Q: What are the two sequences?

A: The target, a CopG-type ribbon-helix-helix protein from Candidatus Pacearchaeota: MDRPITTRIPEEFLARIKELAERENLDTSAVIRRLLARALEEEKFKITLEKLSLHKISISQAAKILNISIWEMLEIAKENNLDWTGYDEKELEHDLRVLGR

The starting minibinder: QNPMARAVDQLEAWEERAVDARRARERGRLSPEDVERVVEQAVEQAERLVRRILGSQGLDEDAEELIAELRERFRRAAQ

Backbone model:
Amino acid sequence: MDRPITTRIPEEFLARIKELAERENLDTSAVIRRLLARALEEEKFKITLEKLSLHKISISQAAKILNISIWEMLEIAKENNLDWTGYDEKELEHDLRVLGR
Amino acid sequence: QNPMARAVDQLEAWEERAVDARRARERGRLSPEDVERVVEQAVEQAERLVRRILGSQGLDEDAEELIAELRERFRRAAQ
Repeated sequence: MDRPITTRIPEEFLARIKELAERENLDTSAVIRRLLARALEEEKFKITLEKLSLHKISISQAAKILNISIWEMLEIAKENNLDWTGYDEKELEHDLRVLGR
Repeated sequence: QNPMARAVDQLEAWEERAVDARRARERGRLSPEDVERVVEQAVEQAERLVRRILGSQGLDEDAEELIAELRERFRRAAQ
């Protein structure tokens, strides 16, 4: 259910929003909603990665929050150099040597 | 240097074996039965690694979910 909010913004932000609305042939409300949705998704992504790196959530929980598969979450963790398990590096190296034959 | 990144690299390497097996079958160098054997070996290796890592963290249910996804990915890669 959509609910209204009221806030004050700098005049320059309003001018930029109106310019975008004119360029895209949208009303200003639609532009604001699109920008807010994008910003909130970016914030959710950053918070989720932070929680994962701090071991506050599991890899599966992170995947569910971001609405992606566990495999995709593993690839994201790899790209961001996250240590999401704390698994011993020596033990992992041994396991990879044994299992990767 | 990130050990989990290397684990993901290893999973990707096992998936590539399934791709390579499919390509060899397409060239007439492997039978369908040989491709199936390669895929099952890759799946078994991935299952053991995932269970060991995630099991050590108490994430057994997550491990089984990931294994199911990898099994499907490896089979699809070989088709």

Q: Where do they meet?

A: The binder's three helices cover a target surface running from hydrophobic I70, W71 and L74, across the N81–D88 loop, to an acidic helix bearing L92, L96 and L99. All structures and shifts in binding here are computed, with no experimental confirmation. Each mutant alters the reference, the best binder so far.

Q: What does L66→I/R73→M do? Both residues touch target W71, and L66 also meets I70 and L74.

A: Predicted affinity is essentially unchanged, so the reference stays. I66 loses W71 but keeps its other partners. M73 still lies against the ring, suggesting that contact needs no charge.

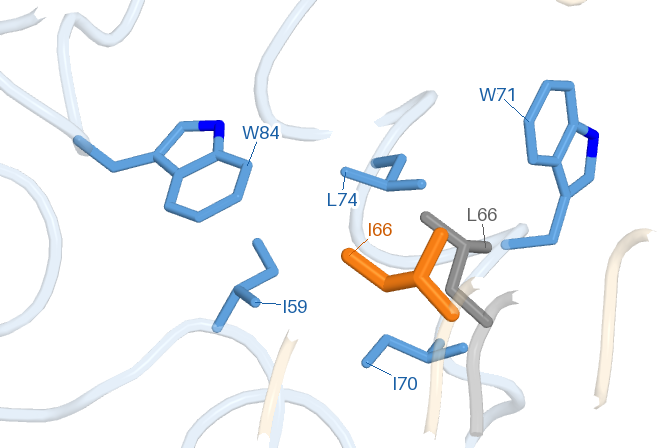
L66→I beside target I70, W71 and L74, with the old side chain gray, the new one orange and target residues blue. Each close-up shows one of several predicted models, with close polar atoms joined by dashes; the text goes by what most predictions agree on, which may be fewer bonds.

Q: In Q10→E/I53→A/Q57→R, the old residues contact target L96, Y87 and L92, and T85, respectively. What happens?

A: This mutant outperforms in silico and becomes the reference. E10 adds a salt bridge to target R101, A53 keeps only Y87, and R57 reaches Y87 and pairs with E91. Complementary charges plausibly help, though no change is isolated.

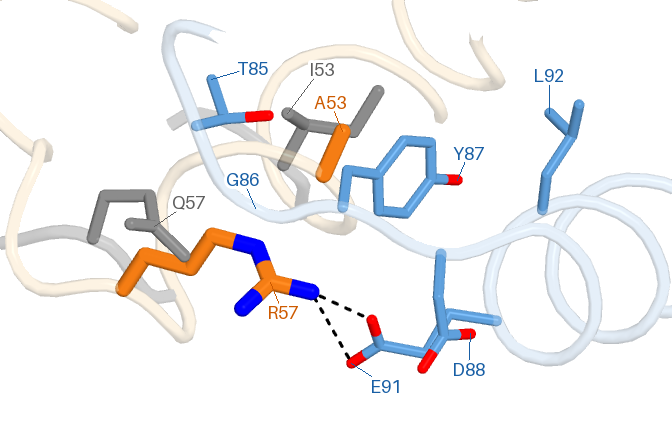
Q57→R and I53→A with target T85, Y87, E91 and L92.

Q: And L54→F/R57→D/L59→D? L54 rests on target W84, R57 pairs with E91, and L59 grazes W84 and T85.

A: It is predicted to destabilize the complex severely, leaving no reliable pose. Two added carboxylates near an acidic surface may be repelled, and phenylalanine may crowd W84.

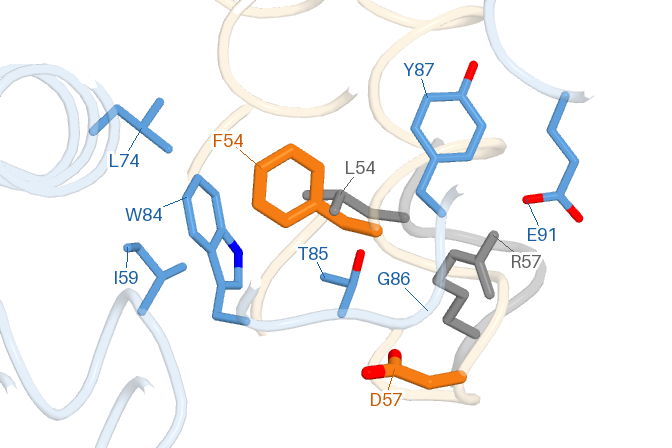
R57→D and L54→F with target W84, T85 and E91.

Q: What about P3→I/R57→G? P3 nestles against target Y87, D88, E89 and L92, while R57 bridges to E91.

A: A large drop in affinity is expected, and the binder cannot be placed with confidence. Glycine forfeits the salt bridge and may loosen helix 2; isoleucine may fit proline's niche poorly.

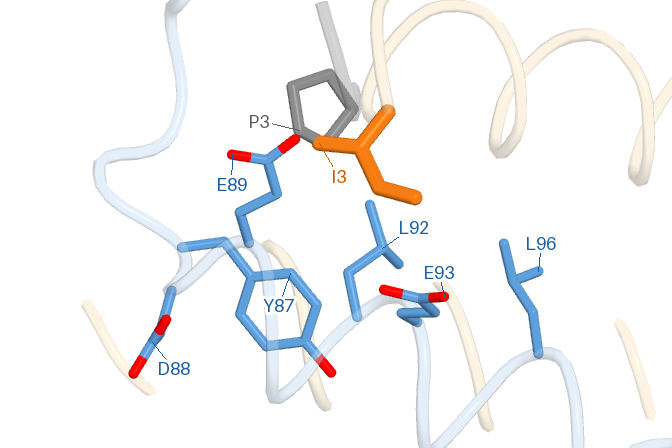
P3→I among target Y87, D88, E89 and L92.

Q: With A7→P/E15→D/E65→R, A7 brushes target Y87 and L92, E15 brushes W71, and E65 hydrogen-bonds to S60. How does it fare?

A: It underperforms badly in silico, with no dependable pose. Proline inside helix 1 breaks backbone hydrogen bonding, a likelier cause than losing such light contacts.

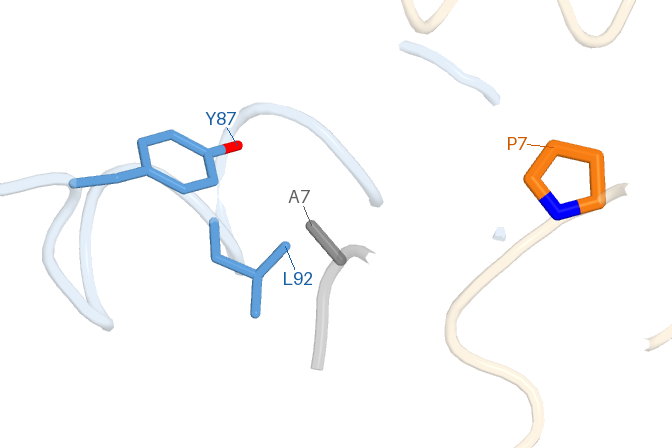
A7→P, overlaid on the reference pose, near target Y87 and L92.

Q: Then R17→Y/R48→D/R52→E? R17 sits near like-charged target R101, R48 touches L99, and R52 bonds with H94 and D95.

A: The complex is predicted to be strongly destabilized, and its arrangement is uncertain. Replacing two arginines with acids beside target D95 probably turns attraction into repulsion.

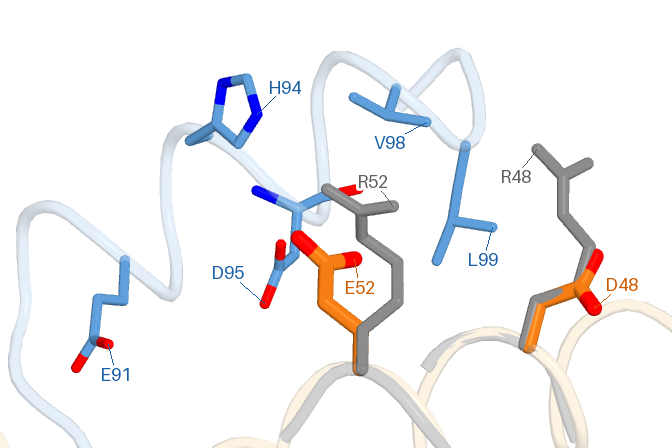
R52→E and R48→D, overlaid on the reference pose, near target H94, D95 and L99.

Q: R6 and R52 form salt bridges with target E89 and D95, and R73 leans on W71. What comes of R6→L/R52→F/R73→K?

A: These changes are expected to reduce affinity sharply. L6 retains target L92, F52 meets D95, V98 and L99, and K73 keeps W71. Both salt bridges vanish, however, and hydrophobic contact apparently cannot compensate.

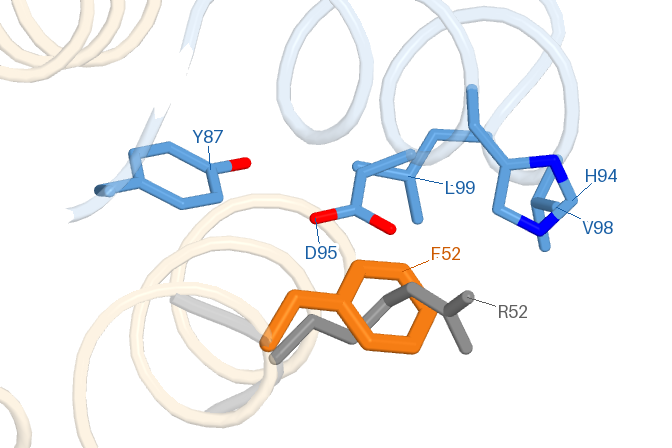
R52→F with target D95, V98 and L99.

Q: How about L49→A/R57→N, where L49 fits against target L96 and L99, and R57 pairs with E91?

A: In silico it underperforms by a wide margin and finds no convincing pose. Shortening both side chains presumably sacrifices hydrophobic packing and a charge pair together.

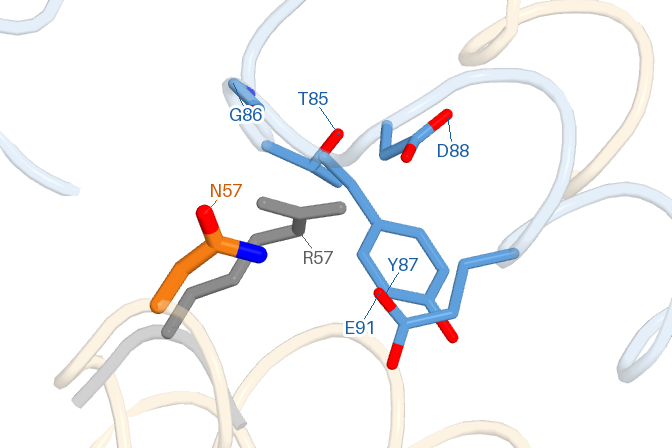
R57→N near target T85, Y87 and E91.

Q: N2 hydrogen-bonds to the target's L82 backbone, and R73 contacts W71. What follows from N2→G/R73→G?

A: Heavy destabilization is predicted, without a trustworthy pose. Glycine leaves no side chain for either contact, and at position 73 it may weaken helix 3.

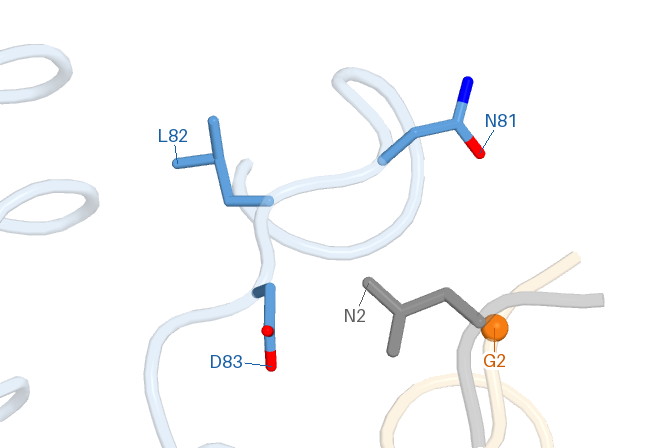
N2→G beside target N81, L82 and D83.

Q: And W14→Y/E69→W? W14 touches target R101; E69 lies along S69 and I70 and bonds to the I70 and W71 backbone.

A: Expected affinity holds about level, and the reference remains. Y14 merely skims target L99, while W69 covers S69, I70 and W71. That packing may offset the lost hydrogen bonds.

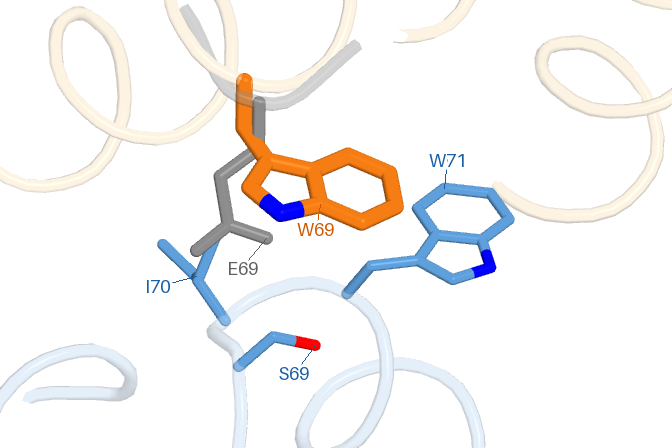
E69→W against target S69, I70 and W71.

Q: What of W14→F/L49→F, with W14 on target R101 and L49 on L96 and L99?

A: The pair is expected to reduce affinity. F14 shifts to target L99 and F49 adds L92 and D95, but binder Q45 loses its bond to the L99 backbone. The larger ring at 49 may fit less well despite touching more.

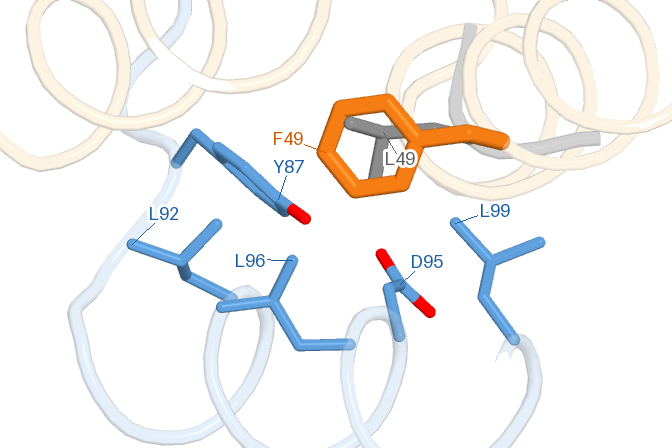
L49→F among target L92, D95, L96 and L99.

Q: For L11→F/R48→K/L49→T, L11 meets target W71, R48 meets L99, and L49 meets L96 and L99. What is the result?

A: It underperforms greatly in silico, and no clear pose emerges. Small, polar threonine likely suits the leucine patch poorly, although F11 could also crowd W71.

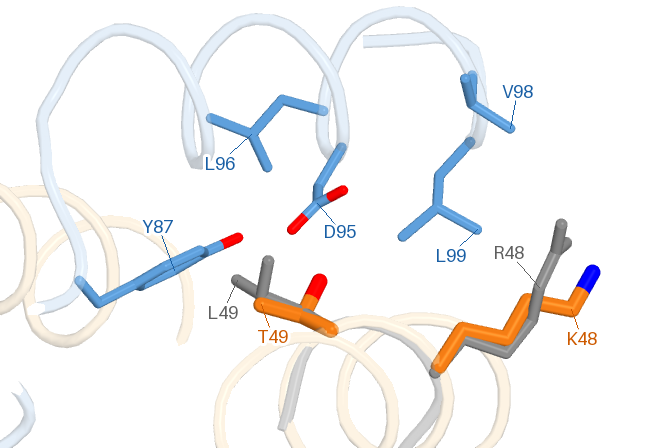
L49→T and R48→K near target L96 and L99.

Q: What does N2→L/A5→G bring? N2 bonds to the target's L82 backbone, and A5 touches K78.

A: It is predicted to stabilize the complex and takes over as the reference. L2 spreads across target N81, L82 and D83, while G5 hardly reaches K78. Leucine's broader contact may outweigh the lost bond, though glycine's share is unknown.

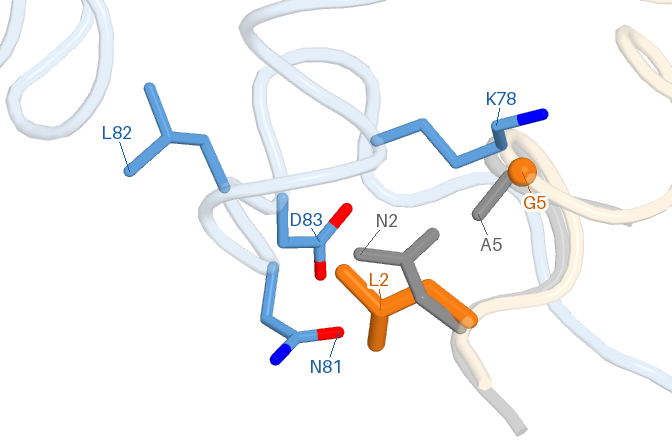
N2→L and A5→G with target K78, N81, L82 and D83.

Q: And R48→K/R57→I? R48 contacts target L99, and R57 engages E91 and the G86 backbone.

A: This one underperforms in silico. K48 keeps L99, and I57 lies on target T85, G86 and Y87 without either polar bond. Again, losing the positive charge facing E91 looks costly.

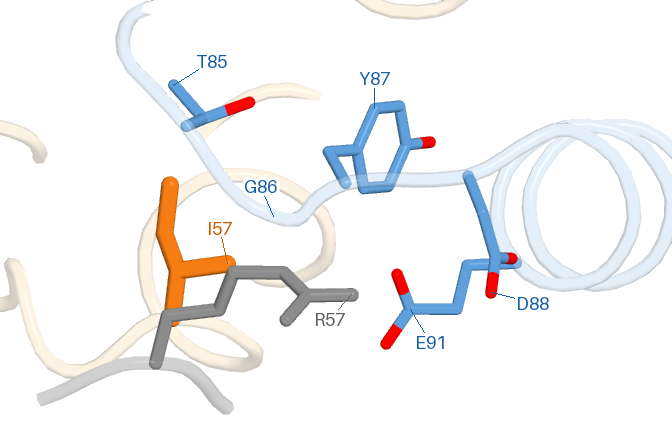
R57→I with target T85, G86, Y87 and E91.

Q: How does Q45→L/R48→Q/L59→Y/E65→L compare? Q45 bonds to the target's L99 backbone, R48 touches L99, L59 skims W84 and T85, and E65 contacts S60 and I70.

A: The set is expected to enhance affinity, making it the reference. L45 and Q48 rest on target L99, L65 rests on I70, and Y59 touches T85 and hydrogen-bonds to the W84 backbone. Better-matched hydrophobic surfaces and the tyrosine bond may all contribute.

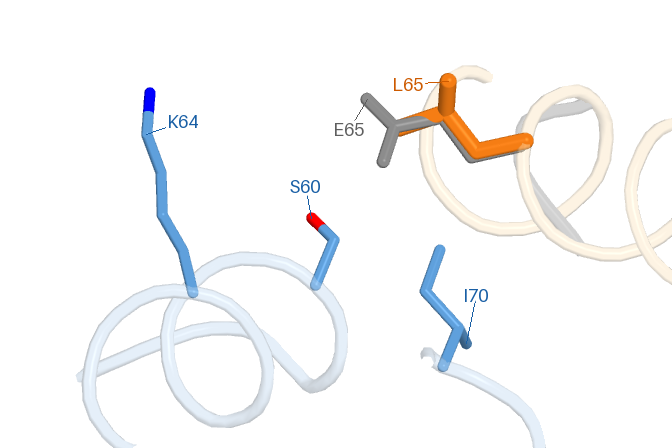
E65→L near target S60, K64 and I70.

Q: What about Q1→M/E33→A? Q1 just brushes target K78, and E33 has no lasting target contact.

A: Predicted stability hardly moves, so neither change is kept. Neither new residue steadily touches the target, which probably explains the indifference.

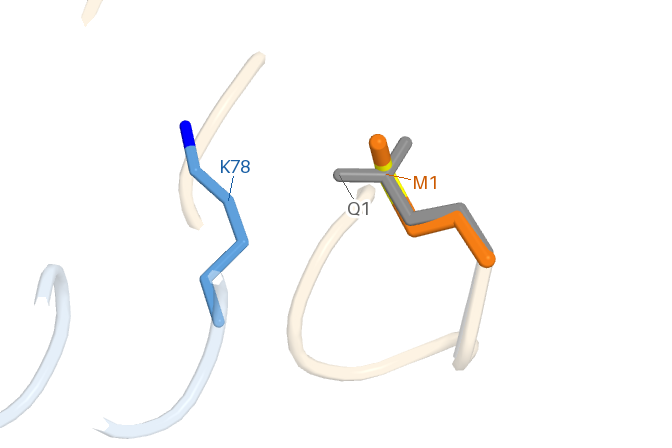
Q1→M with target K78.

Q: And V8→T/E10→D/L11→F/E69→A? V8 contacts target W71, L74 and K78; E10, L96; L11, W71; and E69, S69 through W71.

A: A steep loss of affinity is predicted, with no credible pose. Three changes disturb the surroundings of W71, adding polarity, adding bulk and removing hydrogen bonds, but none can be singled out.

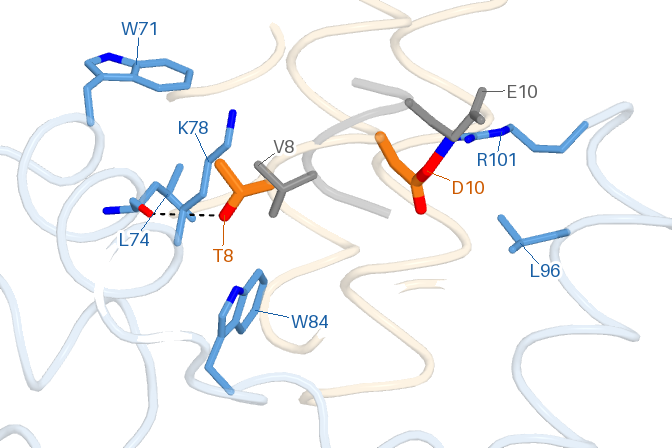
V8→T and E10→D with target W71, L74, K78 and L96.

Q: Which design is best overall?

A: It combines Q10→E/I53→A/Q57→R, N2→L/A5→G and Q45→L/R48→Q/L59→Y/E65→L, and far outperforms the start in silico, with a confidently modelled interface.

Its sequence: QLPMGRAVDELEAWEERAVDARRARERGRLSPEDVERVVEQAVELAEQLVRRALGSRGYDEDAELLIAELRERFRRAAQ

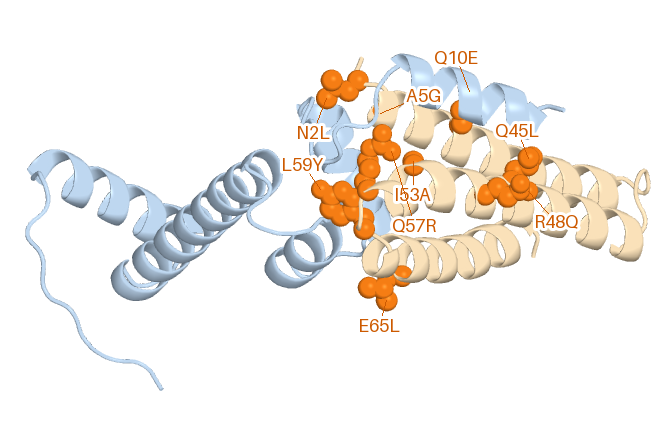
The whole final complex, with the target pale blue, the binder pale orange and side chains differing from the start as orange spheres.

Q: What does this target want from a binder?

A: The predictions favor hydrophobic packing flanked by matching charges, though grouped changes make each position's role an inference. Binder V8, L11, L65, L66 and L70 supply aliphatic cover for target I70, W71 and L74, while L45 and L49 serve the L96–L99 patch. Along the target's N81–D88 loop, the best design places L2, P3, M4, A53, L54 and a hydrogen-bonding Y59. Arginines at binder positions 6, 52 and 57 answer target E89 and E93, D95, and E91, while binder D9 and E12 pair with target K78.

The predictions argue against acidic or neutral replacements for those arginines, smaller or bulkier residues at 49, phenylalanine at 11, proline inside helix 1, and glycine in place of side chains that anchor the interface.